# Side-chain swaps in a nanobody against a ribonuclease P protein

A proline in a loop, flanked by helices rich in alanine and leucine, marked this site on the ribonuclease P protein component from Actinomycetota. All structures and outcomes here were computed, so they forecast binding and do not measure it.

Target: MLGSESRLRRAGEFRDTMRQGVRAGRSCLVMHARKTELPPSRAGFIVSKAVGKAVVRNRVKRQLRHLAAAALPATPFPVDLVVRALPEASSGDLRTEFETALTACLNRLAA

Starting nanobody: QVQLVESGGGLVQPGGSLRLSCAASGFTLDDYFISWVRQAPGEGFEWVSSIFPKAKTEDGDSAKGRFTTSRDDAKNTLYLQMSNLQPEDTGVYYCATVPASPNAKGGFSWGQGTQVTVSS

In silico complex, binder last:
Amino acid sequence: MLGSESRLRRAGEFRDTMRQGVRAGRSCLVMHARKTELPPSRAGFIVSKAVGKAVVRNRVKRQLRHLAAAALPATPFPVDLVVRALPEASSGDLRTEFETALTACLNRLAA
Amino acid sequence: QVQLVESGGGLVQPGGSLRLSCAASGFTLDDYFISWVRQAPGEGFEWVSSIFPKAKTEDGDSAKGRFTTSRDDAKNTLYLQMSNLQPEDTGVYYCATVPASPNAKGGFSWGQGTQVTVSS
Repeated sequence: MLGSESRLRRAGEFRDTMRQGVRAGRSCLVMHARKTELPPSRAGFIVSKAVGKAVVRNRVKRQLRHLAAAALPATPFPVDLVVRALPEASSGDLRTEFETALTACLNRLAA
Repeated sequence: QVQLVESGGGLVQPGGSLRLSCAASGFTLDDYFISWVRQAPGEGFEWVSSIFPKAKTEDGDSAKGRFTTSRDDAKNTLYLQMSNLQPEDTGVYYCATVPASPNAKGGFSWGQGTQVTVSS
């Protein structure tokens, strides 16, 4: 699971990532990614009430945390990610969309 | 199907050296970032280093000055040369792929890991 040192928690960190980072939109999520100076890579998640009731939101957040836990230690440089779930996240293919969005972000950040 | 097999781990004394190998199959190295990641007993995963599709490398803090990442495209293999090993380097070392282009056939993949133990 995603440990505490790999989580974004502060509003400023979310804002910096979304304003300064690259963006990749998919059907069930939007990912922002920003290159950082020091490991570890970190992730924050935005899962609003538009996604569904609390049980659904908790499931989506848990799925995204699981995907991030597998990806963040392997990113080729330190990054901060912000992943915003869209309403389609309750029924969408989160794995494929997370992985392809991250690929797009990392490709642009590595350029 | 992307497969990664780590090898070369073992028991070494402090100050010793090891070369780890990550044999890749089912893809070419140019479509992926490939990372070395380690996990010490009871700890989380720690990024060690990565190699880019064009052979550029990035190192984590723990690897700088002691570890060198390289690749052999003919063998489709990544190497981690570790020197001056210390007990805190003990752990399971994994290689992992991160797709670097839409042409990558697989997703994120992790090998099974190879144990490195540094002890007197």

Numbering ran sequentially along each chain, with no antibody scheme. Every swap was made in the nanobody, and each mutant was compared with the baseline, the best design up to that point.

## Arginine in place of Phe52, methionine in place of Ala96

Phe52, in CDR2, lay against the target's Pro76, Phe77 and Ala110, while Ala96 in CDR3 grazed its Ala74. The mutant ranked far worse and could not be placed reliably. Either long side chain may have crowded this nonpolar patch.

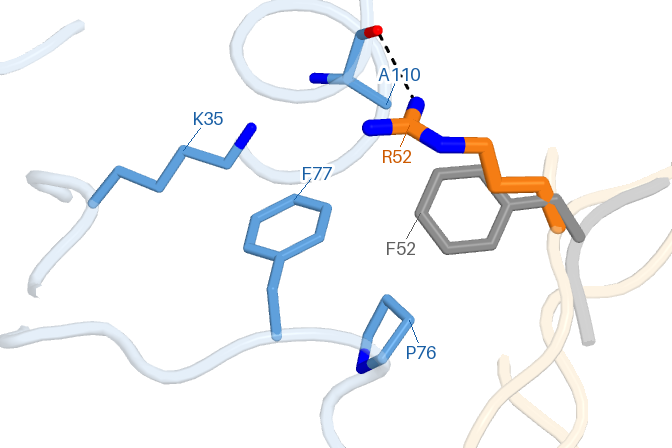
Arginine (orange) in place of Phe52 (gray), with target residues Lys35, Pro76, Phe77 and Ala110 in blue. Throughout, dashed lines are the polar contacts of just the one model drawn; only those that persist from model to model count as bonds in the text.

## Glutamate in place of Ser50

Ser50, in CDR2, rested on the target's Pro76. The modelled interface deteriorated sharply, leaving no dependable pose. Glutamate was probably too large here, and a proline ring offered its charge no partner.

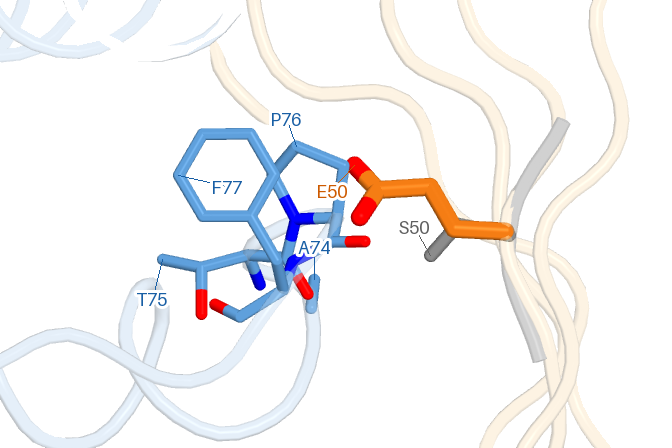
Glutamate in place of Ser50, overlaid on the earlier design's pose, near the target's Ala74 to Phe77.

## Isoleucine in place of Phe33, threonine in place of Ser50

Phe33 in CDR1 spanned the target's Pro76, Leu106 and Ala110, and Ser50 shared that proline. Together the swaps ranked far worse, with no credible docking. Losing the ring's reach or adding a methyl at 50 could each have been responsible.

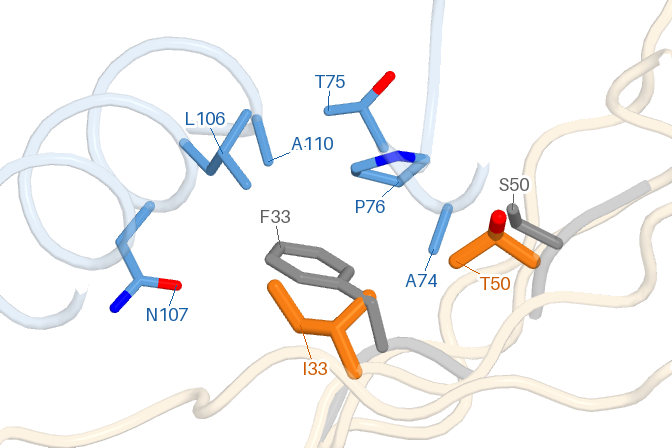
Isoleucine in place of Phe33 and threonine in place of Ser50, near the target's Pro76, Leu106 and Ala110.

## Tyrosine in place of Ala100, lysine in place of Gly107

In CDR3, Ala100 brushed the target's Thr103 and Asn107, and Gly107 its Glu99. The ranking fell steeply. Tyr100 packed against the target's Asn107 and formed a backbone hydrogen bond with it, while Lys107 only skimmed Glu99. These contacts did not explain the fall.

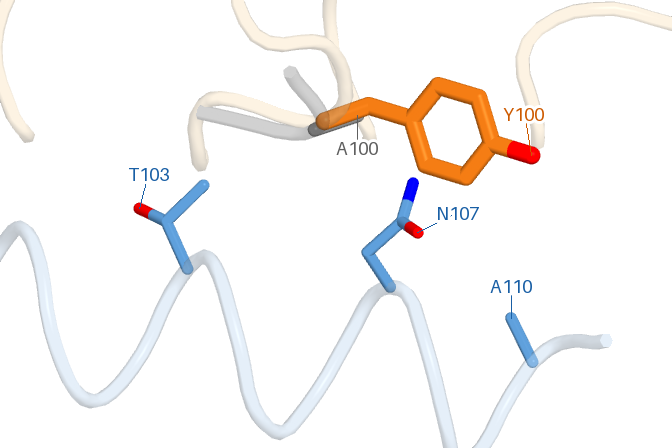
Tyrosine in place of Ala100, beside the target's Thr103, Asn107 and Ala110.

## Lysine in place of Ser50, isoleucine in place of Val98

Ser50 touched the target's Pro76, and Val98 in CDR3 its Ala74. This mutant ranked much worse, and its placement was uncertain. Given glutamate's result at 50, the long, charged lysine was the likelier cause.

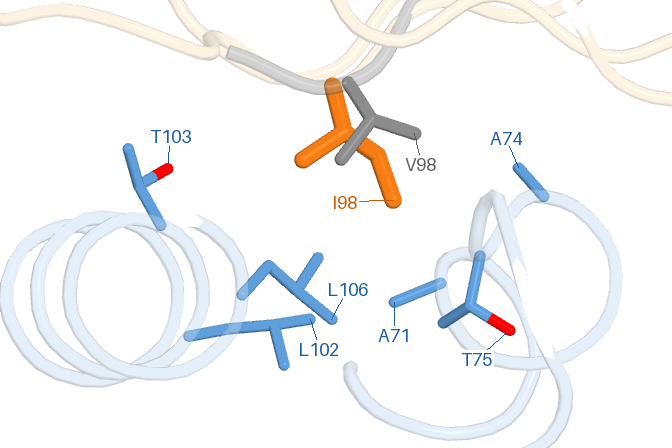
Isoleucine in place of Val98, near the target's Ala74, Thr75, Leu102 and Leu106.

## Tryptophan in place of Ser35, valine in place of Phe52

Ser35 in CDR1 sat against the target's Ala74 and hydrogen-bonded to its backbone; Phe52 covered the target's Pro76, Phe77 and Ala110. The modelled interface deteriorated badly, and no trustworthy pose emerged. Tryptophan plausibly could not fit so near the target's main chain, though valine's share was unknown.

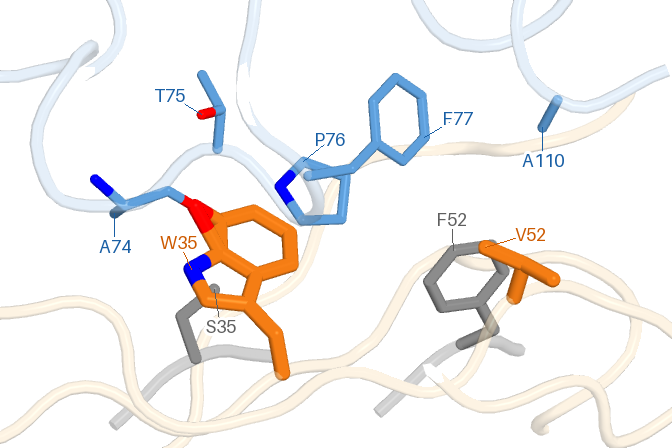
Tryptophan in place of Ser35 and valine in place of Phe52, near the target's Ala74, Pro76 and Phe77.

## Glycine in place of Pro53

Pro53 in CDR2 had no lasting contact with the target. The mutant ranked worse. Gly53 made none either, but the binder's Glu58 gained a salt bridge to the target's Lys35 and packing on Phe77. The binder's Val37 and Pro99 lost their packing on the target's Ala74 and Thr103, respectively. Proline may have braced the loop.

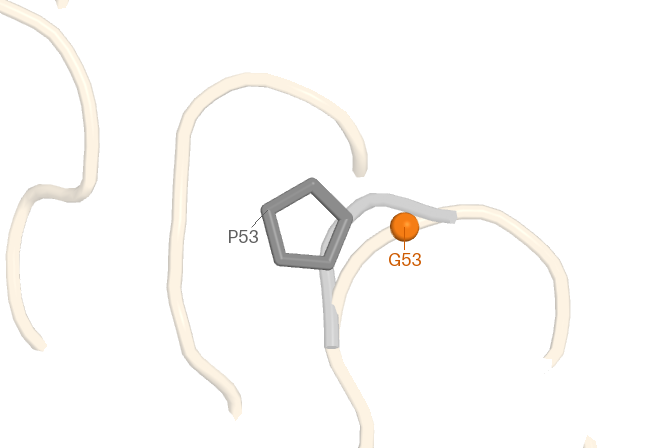
Glycine in place of Pro53, with no target residue near enough to draw.

## Tyrosine in place of Glu58

Glu58 in CDR2 just reached the target's Pro76. With tyrosine, the modelled interface deteriorated. The ring touched Pro76 just as lightly, while the binder's framework Trp47 lost its packing on the target's Pro39, Phe77 and Pro78. The added bulk may have disturbed that tryptophan's seating.

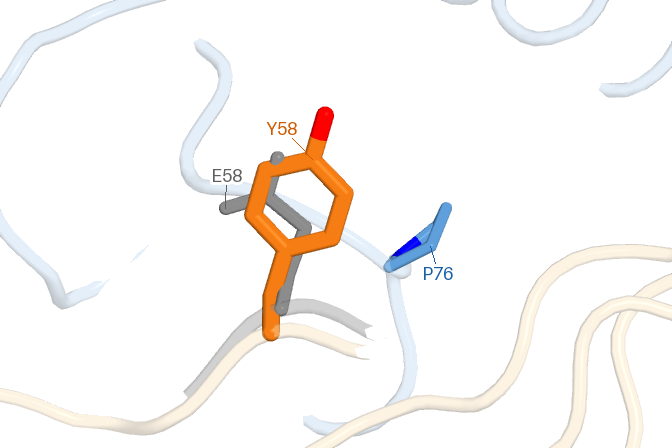
Tyrosine in place of Glu58, beside the target's Pro76.

## Tryptophan in place of Ser35, serine in place of Ala100

Ser35 bonded to the backbone of the target's Ala74, and Ala100 lightly met its Thr103 and Asn107. The pair ranked far worse and yielded no reliable complex. Tryptophan had now accompanied this result with different partners, pointing to a lack of room at 35.

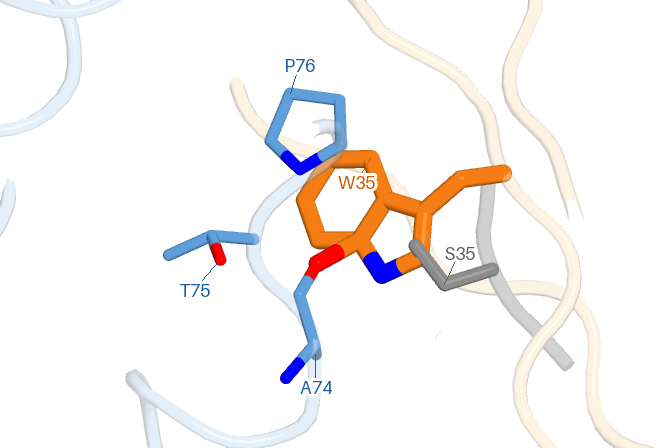
Tryptophan in place of Ser35, near the target's Ala74, Thr75 and Pro76.

## Serine in place of Asp30, aspartate in place of Phe52

Asp30 in CDR1 made no steady contact, whereas Phe52 lay on the target's Pro76, Phe77 and Ala110. The ranking was essentially unchanged, and the baseline stayed. Neither new residue engaged the target, and the binder's Val37 and Pro99 lost packing on its Ala74 and Thr103. The ring at 52 seemed dispensable, unless Ser30 offset its loss.

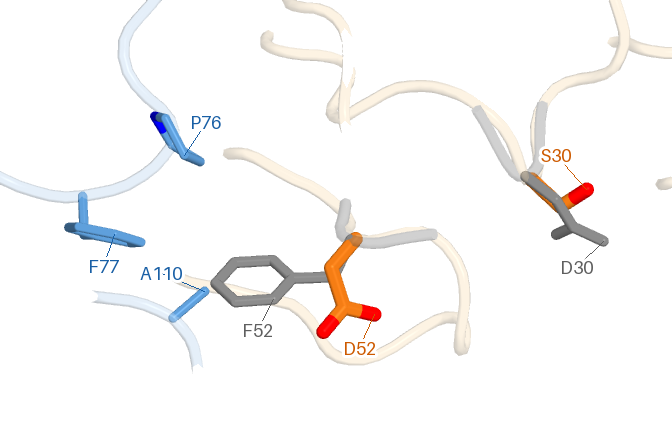
Aspartate in place of Phe52 and serine in place of Asp30, with the target's Pro76, Phe77 and Ala110.

## Valine in place of Ser35, tyrosine in place of Pro99

Ser35 hydrogen-bonded to the target's Ala74, and Pro99 in CDR3 leaned on its Thr103. A large deterioration of the modelled interface followed. Val35 packed on the target's Ala74 and Pro76 without that bond, and Tyr99 merely grazed Thr103 and Asn107. The binder's Trp47 lost its bond to the target's Thr75 backbone, and Val37 its packing on Ala74, although Ser50 and Trp110 gained contacts. Losing either the hydroxyl or proline's rigidity may have outweighed those gains.

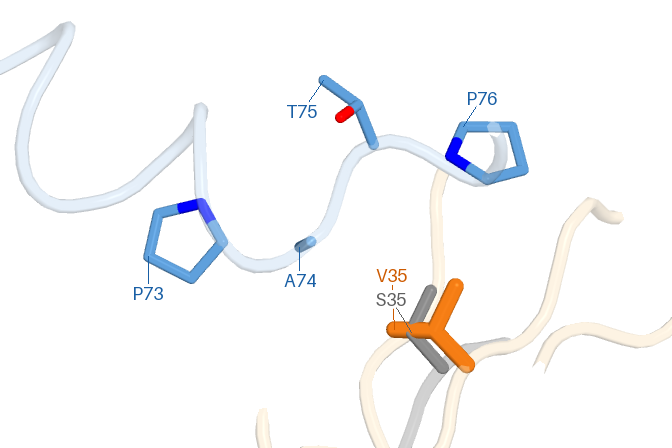
Valine in place of Ser35, near the target's Pro73 to Pro76.

## Glutamine in place of Glu58, isoleucine in place of Val98

Glu58 skimmed the target's Pro76, and Val98 sat on its Ala74. The modelled interface improved, and this mutant became the baseline. Ile98 reached the target's Ala74, Thr75 and Leu106, while Gln58 brushed Pro76 and Phe77. The binder's Pro99 traded packing on the target's Thr103 for a backbone hydrogen bond. Fuller nonpolar packing probably helped, though removing the charge at 58 might have too.

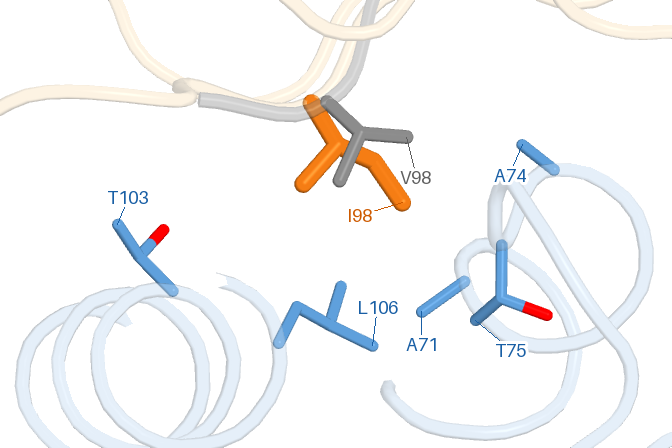
Isoleucine in place of Val98, among the target's Ala74, Thr75 and Leu106.

## Threonine in place of Phe33

Phe33 bridged the target's loop at Pro76 and its helix at Leu106 and Ala110. This single swap ranked far worse. Thr33 kept only Pro76, and the binder's Trp47 lost its hold on the target's Pro39, Thr75 and Phe77. Threonine was apparently unable to span loop and helix.

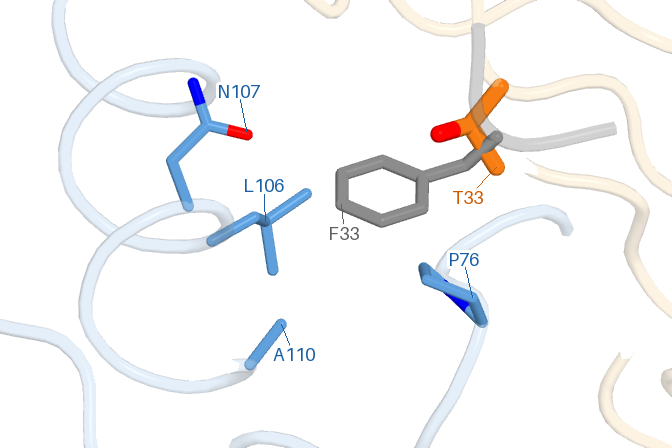
Threonine in place of Phe33, near the target's Pro76, Leu106 and Ala110.

## Alanine in place of Gly107

Gly107 lay at the fringe, just meeting the target's Glu99. The modelled interface held roughly level, and the swap was not kept. Ala107 made the same faint contact, so its methyl seemed to add little.

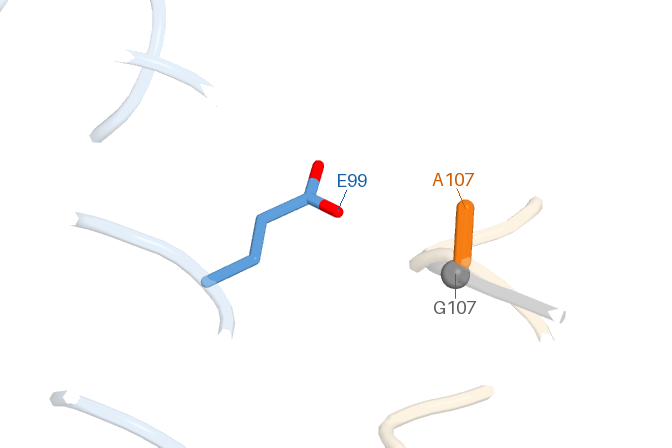
Alanine in place of Gly107, beside the target's Glu99.

## Glycine in place of Ala55

Ala55 in CDR2 had no consistent target contact. The mutant ranked better and took over as the baseline. Gly55 also stayed clear of the target, so contacts did not explain the gain. Glycine may have eased the loop's turn.

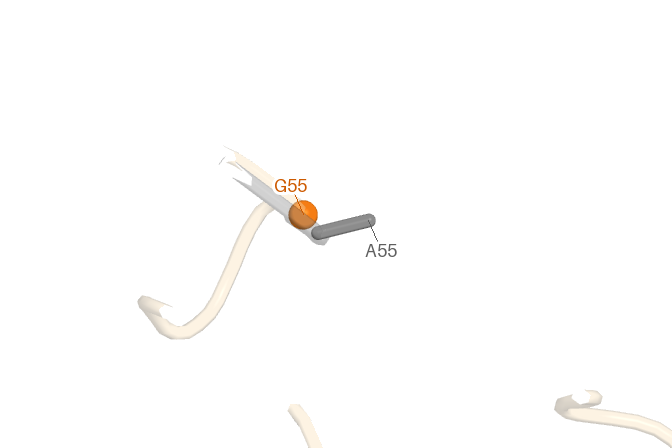
Glycine in place of Ala55, with no target residue close enough to show.

## Leucine in place of Phe33, asparagine in place of Ser50

Both old residues touched the target's Pro76, with Phe33 extending to Leu106 and Ala110. The mutant fell far down the ranking and had no convincing pose. The swaps could not be separated, but each altered a position that had already proved sensitive alone.

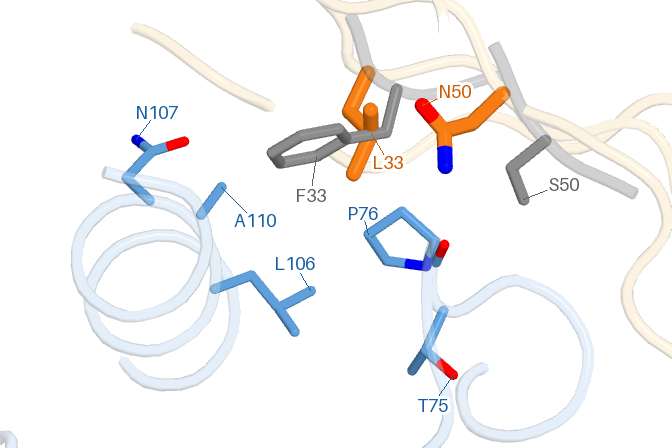
Leucine in place of Phe33 and asparagine in place of Ser50, near the target's Pro76, Leu106 and Ala110.

## Serine in place of Asp30, threonine in place of Phe108

Asp30 stood off the target, while Phe108 in CDR3 packed against its Ala71, Glu99 and Leu102. The modelled interface improved, and both swaps entered the baseline. Thr108 made side-chain and backbone hydrogen bonds with the target's Glu99, and Ser30 made no steady contact. The binder's Ile98 picked up the target's Leu102, though Trp47 lost its bond to Thr75. A smaller residue at 108 may have let CDR3 settle closer, but a contribution from Ser30 could not be excluded.

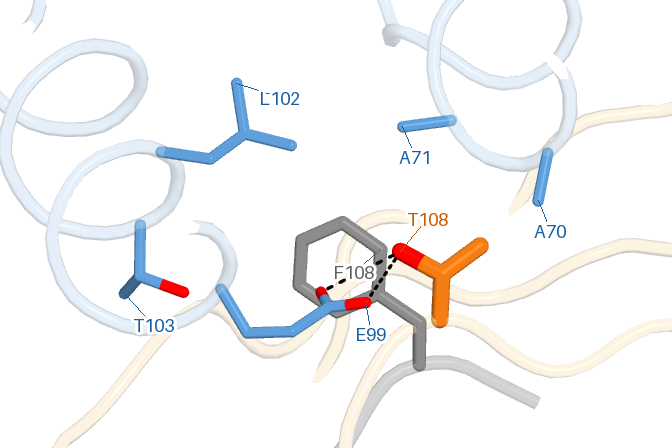
Threonine in place of Phe108, near the target's Ala71, Glu99 and Leu102.

## Methionine in place of Phe33, valine in place of Ala100

Phe33 now covered the target's Pro76, Leu106, Asn107 and Ala110, and Ala100 had a backbone hydrogen bond with that asparagine. The mutant ranked far worse, with no secure placement. Flexible methionine may have been a poor substitute for a flat ring, or valine may have crowded the helix.

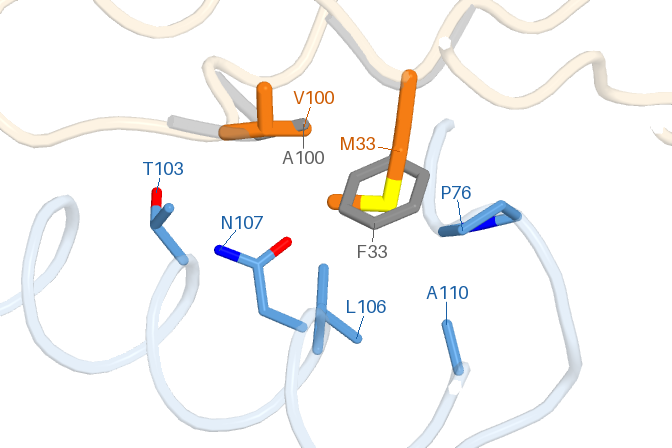
Methionine in place of Phe33 and valine in place of Ala100, near the target's Pro76, Leu106 and Asn107.

## Methionine in place of Phe52, isoleucine in place of Thr108

Phe52 contacted the target's Pro76, Phe77 and Ala110, and Thr108 hydrogen-bonded to its Glu99. The ranking hardly moved, so the baseline stood. Met52 retained Pro76 and Phe77. Ile108 packed on the target's Ala71 and Glu99 and kept the backbone bond, suggesting that threonine's hydroxyl was not essential.

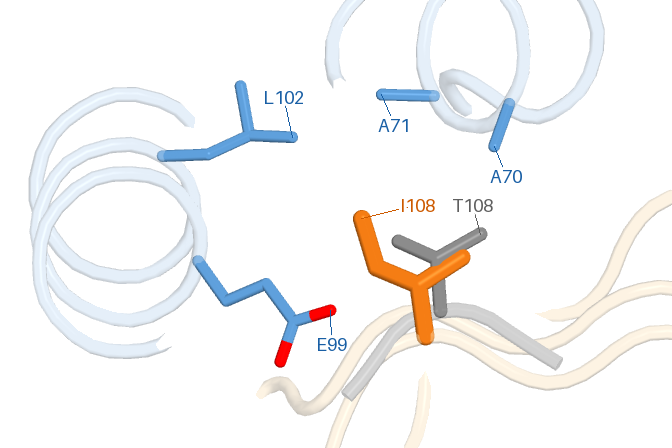
Isoleucine in place of Thr108, near the target's Ala71, Glu99 and Leu102.

## The resulting design

The best design carried Ser30, Gly55, Gln58, Ile98 and Thr108. It ranked far better than the starting nanobody, and its interface was predicted with confidence.

Final sequence: QVQLVESGGGLVQPGGSLRLSCAASGFTLSDYFISWVRQAPGEGFEWVSSIFPKGKTQDGDSAKGRFTTSRDDAKNTLYLQMSNLQPEDTGVYYCATIPASPNAKGGTSWGQGTQVTVSS

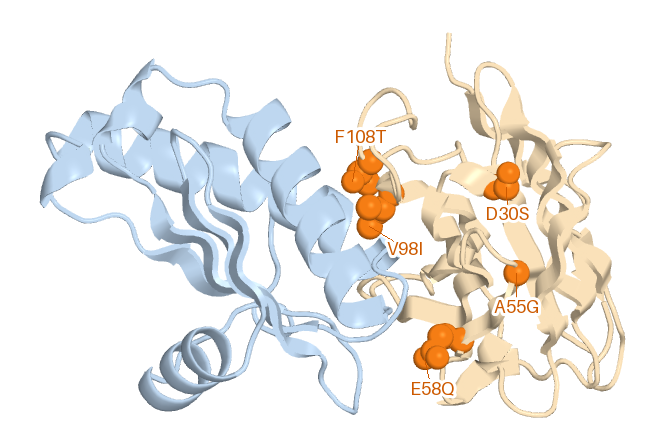
The final complex, with the target pale blue, the binder pale orange and the changed side chains as orange spheres.

## What this target wanted

The predictions favored nonpolar cover over the target's Pro73 to Pro78 and the neighboring helix. The binder's Phe33 bridged Pro76 and Leu106, and every mutant lacking it ranked far worse. In the framework, Trp47 lay across the target's Pro39 and Pro76 to Pro78, while Val37, Phe45 and Trp110 gathered around its Pro73, with Trp110 also bonding to the Ala70 backbone. Those framework positions were never varied.

Small serines were favored at binder positions 35 and 50, the first bonding to the backbone of the target's Ala74 and the second fitting against Pro76. In CDR3, the best arrangement, reached through paired swaps, had isoleucine at 98 and a compact threonine or isoleucine at 108. The binder's Pro99, Ala100 and Thr108 made backbone hydrogen bonds with the target's Thr103, Asn107 and Glu99, respectively. In CDR2, Pro53 and Gly55 were preferred despite lacking steady contacts, and position 52 accepted aspartate or methionine in paired swaps.

The predictions argued against bulk or charge at binder position 50, large or nonpolar replacements at 35, tyrosine at 58, and giving up the aromatic ring at 33.